# Single replacements in a minibinder against a PPOX class enzyme

The target is a PPOX class probable F420-dependent enzyme from Streptosporangiales. The binder's site on it is a surface of strands bordered by loops.

Target sequence: MGKLNEDAKELLRRPIHGWATTVRSDGSLHNTVVWVDVDGDDVVFNTALGRVKDRNLRADPRVSVSVLDPENAFHLVSVSGTAKLEEEGADEVIDRLAKKYLGVDTYPYRQPGEERVTVRVTPEQVVYSPGR

Starting minibinder, 93 residues: SAASMRQFQRLYEEAMARSPTPEAGLSRLADAVLRNFVGRELYEAAAMFFDLQAIARHEPNPEAADRKMREAIRERIREERERDRANGIDPDQ

Structure prediction before any mutation:
């Protein structure tokens, strides 16, 4: 159904902040800003155990991630799918994201006792606008 | 631009005034940002919002978190005013 083409992946690989939308228990939507990347055919971002995104996705795995080119309002990708929460390897994922967005080798904002969680989104619907 | 960041500041103030906690306020602010910004302005607002999320997570005292977030926004406005002048844009528009 929805697959990321190479142009959509290229946009997602840029260090552009993504908007992640998750579903609250009352059915309303929760929007936050995340760092995103592509892993194979999946979109990944990272959060921590117990945050609003983590709690929402454990109850309802529907998720949307959108990245919009700041230089071209018609150039964008929006990916909707089902989240898989991955704790193993999540520290490496947030470090790679920190390298992509900040240019540093390790995530500098960890808190004591914080457990990182990767959110893997397998695309079910992809909207890609090339903006040409 | 300084103008778009002043708009972000107003949205921040409205969101926090209506909210019992910093987390609830940031949720309201995210929605307001998405309603009010597109293109480059949305990119800039998203980057600022990301920084505010980090401040709120690193400062458990809600009044101190609010003060730090407001100062971060004011500092970005000062930076944007300088950037506007360098680009020939009136920073007070």

The target's strands contribute W19, H30 through V34, and L68, while its loops supply residues such as H17, W35, P70, E71 and Y109. The binder meets them with its second and third helices. All structures and binding outcomes here are computed, not measured.

## Trial 1: S to N at position 27

Carrying this replacement, the binder is predicted to attach about as firmly as the starting design. Both small polar side chains hydrogen bond from helix 2 to target H30, which probably makes them interchangeable. The binder keeps S27.

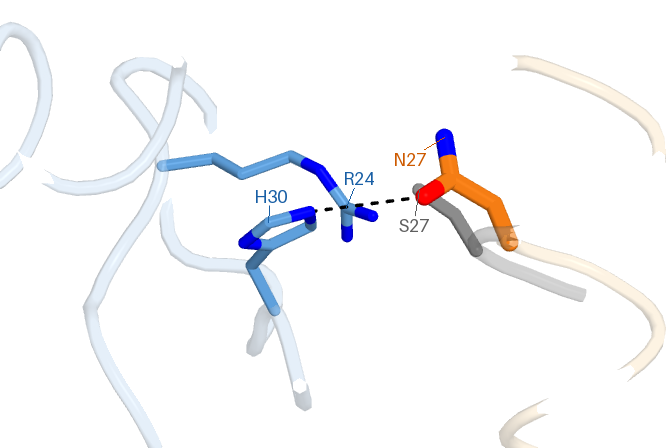
S to N at position 27, with the old side chain gray, the new one orange, and target R24 and H30 blue. In every panel, a dashed line is a polar contact in that particular model; some don't hold up in repeat predictions, and the text doesn't count them.

## Trial 2: A to I at position 54

Against the starting design, predicted binding is far stronger. Alanine at this helix 3 position has no steady target contact, whereas isoleucine reaches target Y109. Covering that aromatic ring with a larger nonpolar group plausibly explains the gain, although binder F50 loses contact with target V34. This variant becomes the best design so far.

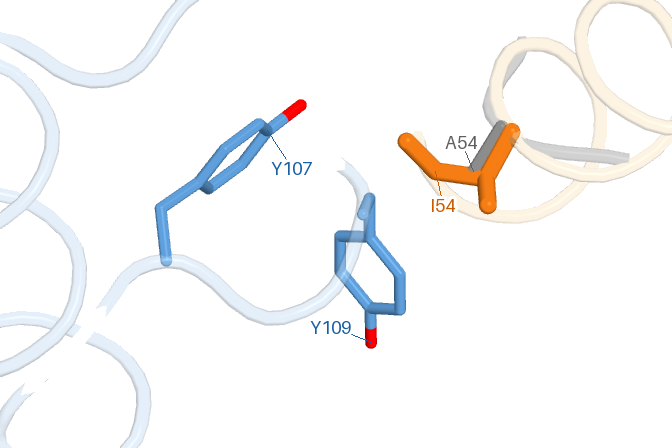
A to I at position 54, with target Y107 and Y109.

## Trial 3: A to D at position 24

The variant's predicted affinity increases. Neither residue at this helix 2 position touches the target steadily, so the contacts do not explain the result. Longer-range attraction to positive target residues is one possibility. The replacement is carried forward.

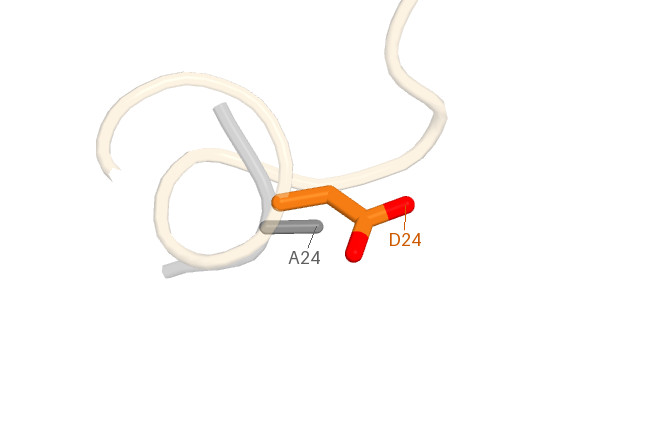
A to D at position 24, with no target residue close enough to be drawn.

## Trial 4: R to A at position 40

The prediction for this replacement is far worse binding. In helix 3, the backbone hydrogen bond to target P70 survives, but the salt bridge to target E71 disappears. Removing a long, positive side chain beside an acidic loop residue is the likely cost. The binder keeps R40.

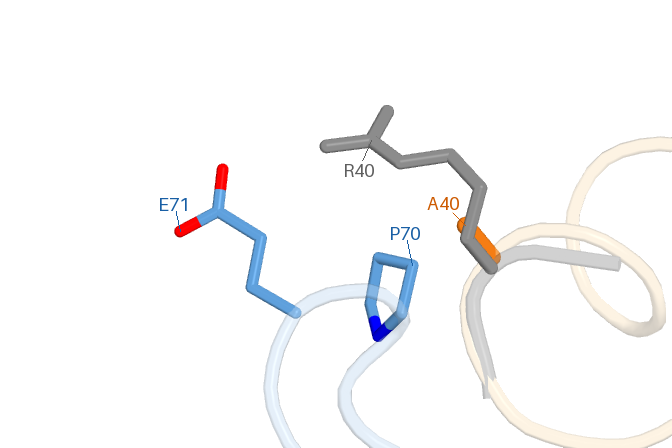
R to A at position 40, with target P70 and E71.

## Trial 5: L to V at position 34

If this replacement is made, the binder is expected to bind worse. Leucine extends from helix 2 to target W19 and N31, while valine touches only W19. The shorter side chain probably fills the space beside the tryptophan less well, and it is also less suited to a helix. Leucine stays.

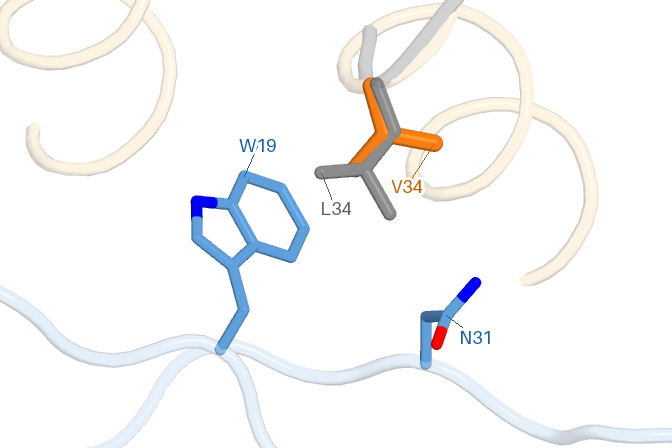
L to V at position 34, with target W19 and N31.

## Trial 6: D to T at position 31

With threonine here, the binder is modelled to attach with about equal firmness. Aspartate in helix 2 hydrogen bonds to target N31, which threonine only grazes. The bond appears to add little, perhaps because water can satisfy the same groups. Aspartate is retained.

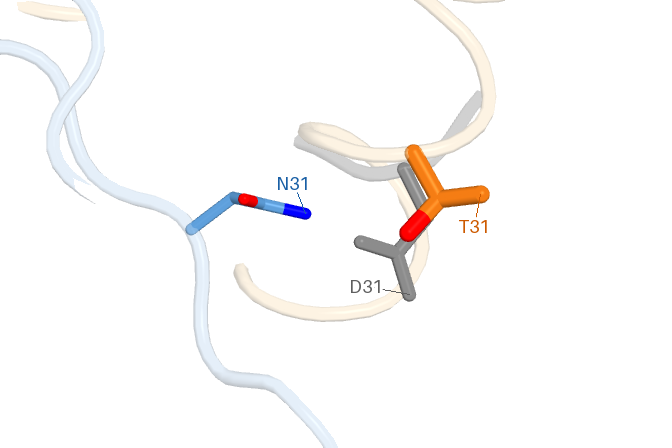
D to T at position 31, with target N31.

## Trial 7: R to K at position 40

Compared with the best design so far, predicted binding is roughly equivalent. Like alanine, lysine keeps the backbone bond to target P70 and lacks the salt bridge to E71, yet it avoids the penalty. This suggests that positive charge or side-chain length matters more than a fixed ion pair. Arginine stays.

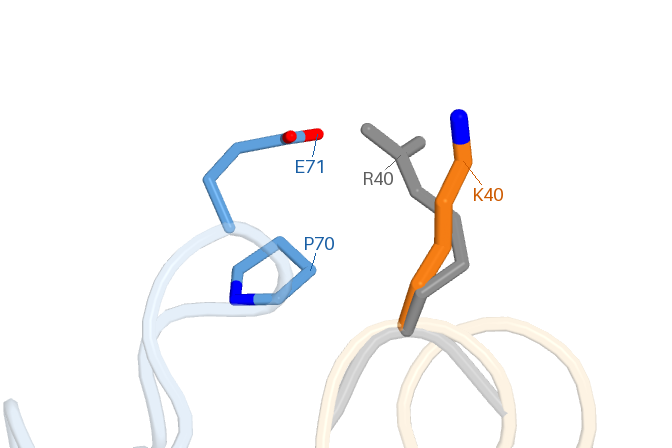
R to K at position 40, with target P70 and E71.

## Trial 8: A to I at position 46

The variant's predicted affinity decreases sharply. Alanine in helix 3 sits against target W19 and V33. With isoleucine, the binder cannot be placed reliably on the target, so its new contacts are unknown. A branched side chain may be too bulky where the helix approaches the strands so closely. Alanine is retained.

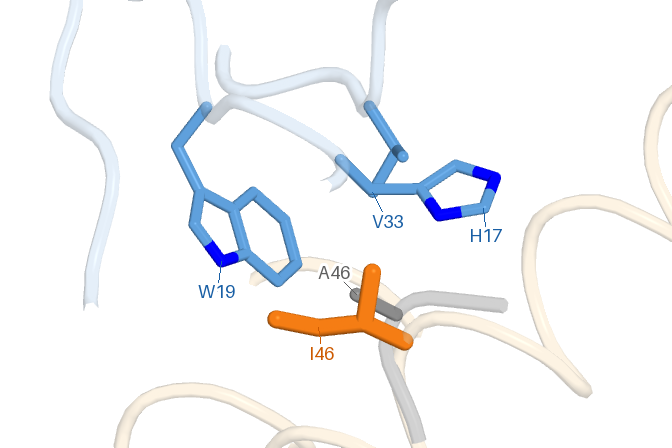
A to I at position 46, with target H17, W19 and V33.

## Trial 9: Q to A at position 53

The computed verdict is no real difference in binding. Glutamine in helix 3 hydrogen bonds to the backbone of target V33, while alanine makes no lasting contact. Elsewhere, binder F50 gains target V34 and binder A30 loses target N31. The hydrogen bond seems dispensable, but the replacement is not adopted.

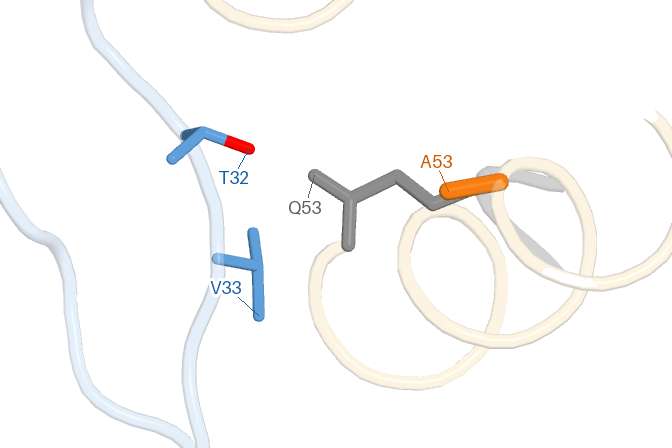
Q to A at position 53, with target T32 and V33.

## Trial 10: F to I at position 49

With this replacement made, the binder is expected to bind better. Phenylalanine in helix 3 touches only target V33, whereas isoleucine meets both V33 and W19, suggesting that its compact shape fits this nonpolar patch better.

The surrounding interface also shifts, which may contribute. Binder D24 forms a salt bridge with target R24, binder S27 trades a hydrogen bond with R24 for one with the target's N31 backbone, and binder A30 reaches W19. Binder L34 and A46 lose target N31 and V33, respectively. This variant becomes the best design so far.

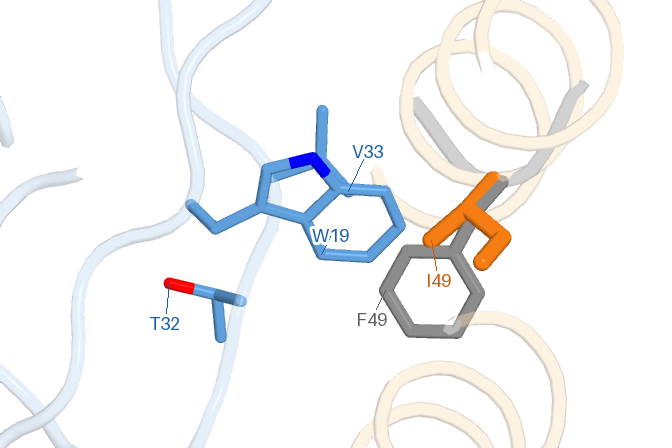
F to I at position 49, with target W19, T32 and V33.

## Trial 11: A to L at position 47

Carrying leucine here, the binder is predicted to hold about as firmly. Alanine in helix 3 only brushes target H17, while leucine rests against it. Among other shifts, binder F50 loses target V34, so the added packing may be offset. Alanine stays.

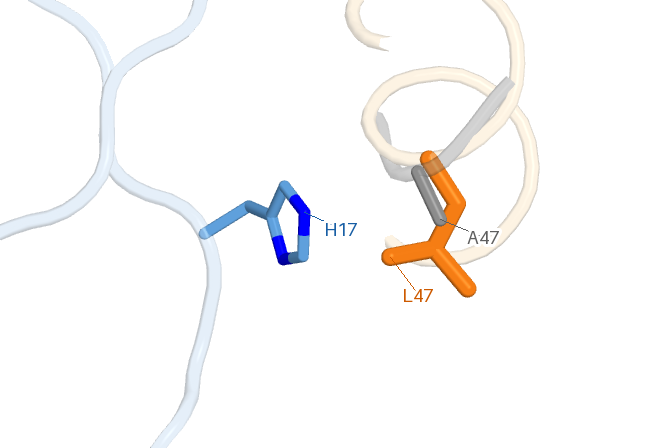
A to L at position 47, with target H17.

## Trial 12: A to F at position 30

Against the best design so far, modelled binding is weaker. Phenylalanine in helix 2 keeps alanine's contacts with target W19 and N31 and adds V33. However, binder L42, A46 and I49 all lose contact with W19. The large ring appears to displace helix 3 from the tryptophan, and alanine is retained.

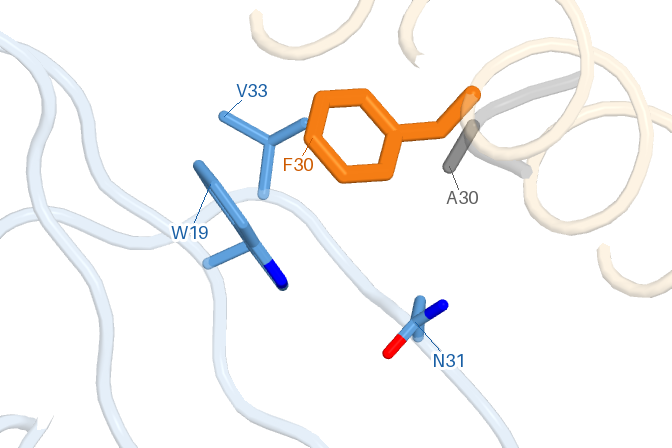
A to F at position 30, with target W19, N31 and V33.

## Trial 13: L to F at position 34

The variant's predicted affinity is essentially maintained. Phenylalanine preserves leucine's contact with target W19 and adds L68, while binder A30 loses W19 and binder D31 loses its bond to target N31. Alongside the valine result, this suggests that the position needs leucine's reach and tolerates more bulk. Leucine stays.

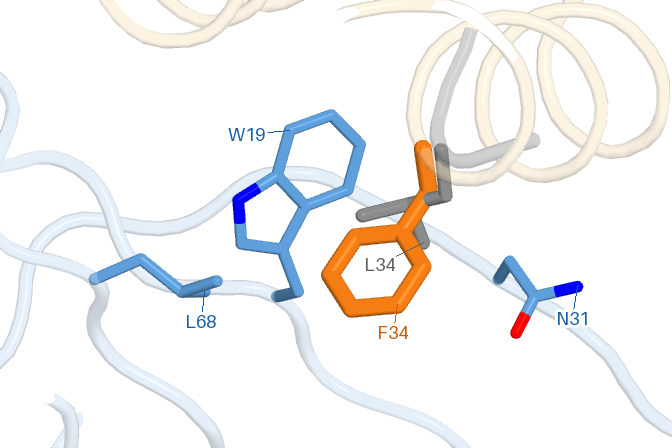
L to F at position 34, with target W19, N31 and L68.

## Trial 14: Y to T at position 43

The prediction is no appreciable change in binding. Tyrosine in helix 3 lies against target I16 and P70, and threonine keeps only P70. Helix 2 contacts rearrange, while binder A46 and A47 gain target V33 and H17, respectively, which may compensate. The ring appears optional, though tyrosine is retained.

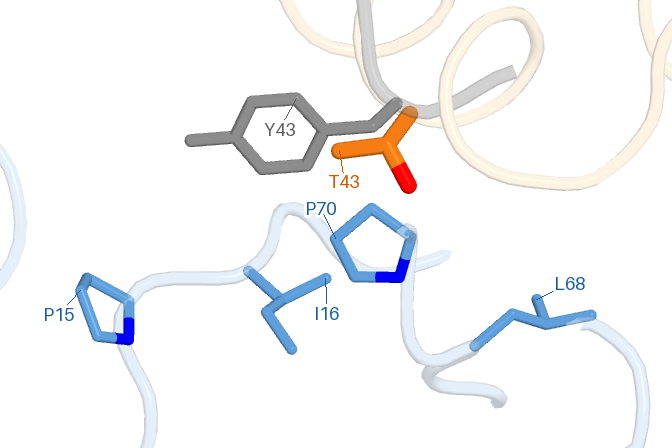
Y to T at position 43, with target P15, I16, L68 and P70.

## Trial 15: Y to F at position 43

If this replacement is made, the binder is expected to bind about equally well. Phenylalanine covers target I16 and P70 as tyrosine does, implying that the hydroxyl contributes little. The best design so far is unchanged.

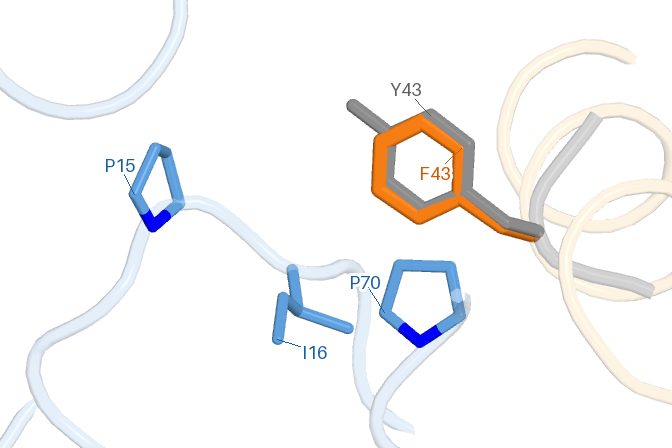
Y to F at position 43, with target P15, I16 and P70.

## Trial 16: I to V at position 54

With valine here, the binder is predicted to attach with similar firmness. Both branched side chains contact target Y109, which alanine does not steadily reach. Valine thus seems large enough to supply the useful packing. Isoleucine stays.

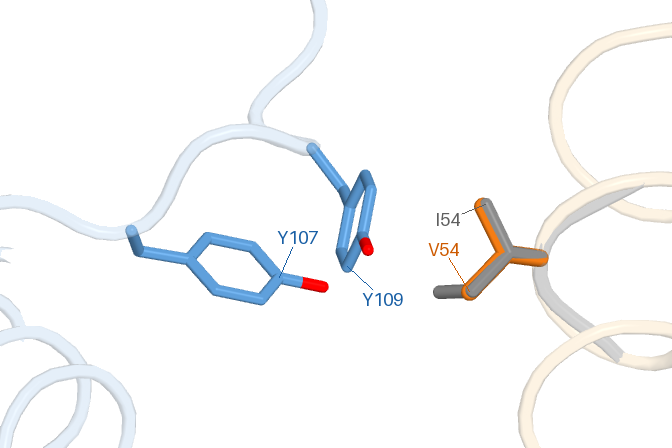
I to V at position 54, with target Y107 and Y109.

## Trial 17: A to M at position 46

Relative to the best design so far, computed binding is weaker. Alanine touches target W19, while methionine spreads across H17, G18, W19 and V33, and binder I49 loses W19. Crowding is again the likely cause, with flexible methionine perhaps accommodated more easily than isoleucine. Alanine is retained.

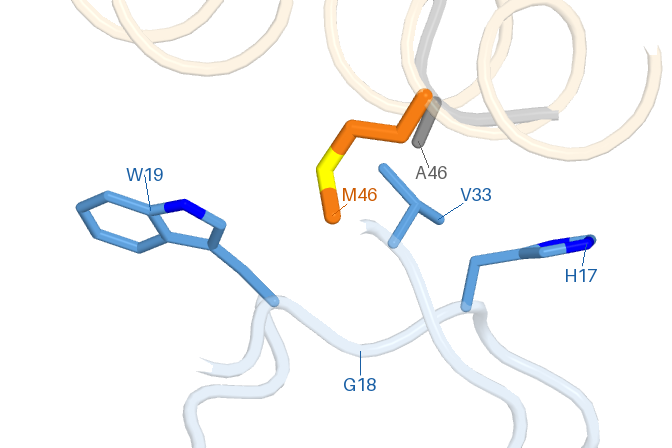
A to M at position 46, with target H17, G18, W19 and V33.

## Trial 18: Q to Y at position 53

The variant's predicted affinity holds about level. Tyrosine preserves the hydrogen bond to the target's V33 backbone and adds packing against T32 and V33. Changes elsewhere, including loss of the salt bridge between binder D24 and target R24, may cancel any benefit. Glutamine stays.

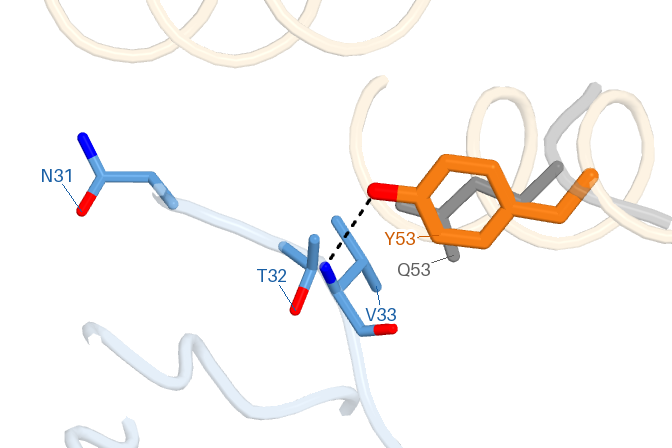
Q to Y at position 53, with target N31, T32 and V33.

## Trial 19: Q to V at position 53

The computed verdict is worse binding. Valine gives up the bond to target V33 and makes no steady contact. Alanine loses that bond too, and tyrosine causes the same shifts elsewhere, both without penalty, so contacts alone do not explain this. Branching next to the backbone may suit this particular helical position poorly. Glutamine is retained.

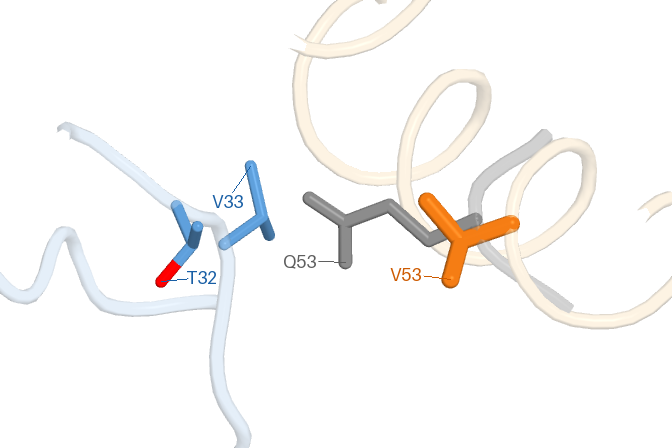
Q to V at position 53, with target T32 and V33.

## The best design overall

The best design combines A to D at position 24, F to I at position 49 and A to I at position 54. It is predicted to bind far better than the starting design, and its interface is modelled with confidence.

Final sequence: SAASMRQFQRLYEEAMARSPTPEDGLSRLADAVLRNFVGRELYEAAAMIFDLQIIARHEPNPEAADRKMREAIRERIREERERDRANGIDPDQ

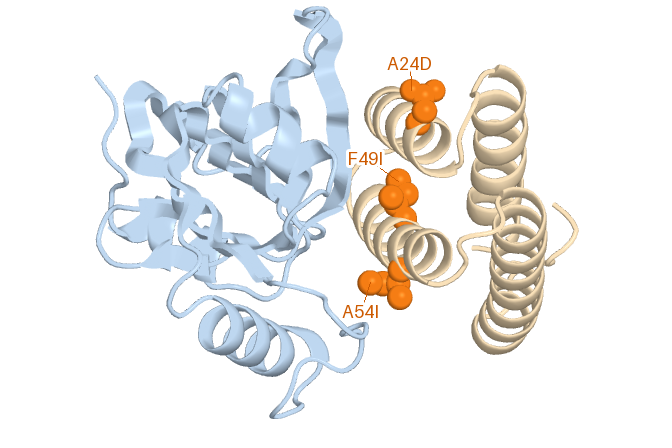
The whole final complex, with the target pale blue, the binder pale orange, and side chains that differ from the start as orange spheres.

## What this target wants from a binder

The predictions favor closely fitted nonpolar packing around target W19 and V33. On the binder, this means isoleucine over phenylalanine at 49, leucine or phenylalanine at 34, and alanine at 30 and 46. Binder L42 and F50 also pack in this region, although neither is varied.

At the loops, the predictions favor isoleucine or valine at binder position 54 against target Y109, and arginine or lysine at 40 near target E71. Aspartate is preferred to alanine at 24, although its salt bridge to target R24 appears only after a later replacement. Binder positions 27, 31, 43 and 47 tolerate the alternatives tried, and 53 accepts glutamine, alanine or tyrosine.

The changes to avoid, as modelled, are bulk at binder positions 30 and 46, alanine at 40, and valine at 34 or 53. A side chain that touches more of the target can still weaken predicted binding when its neighbors lose their hold on target W19.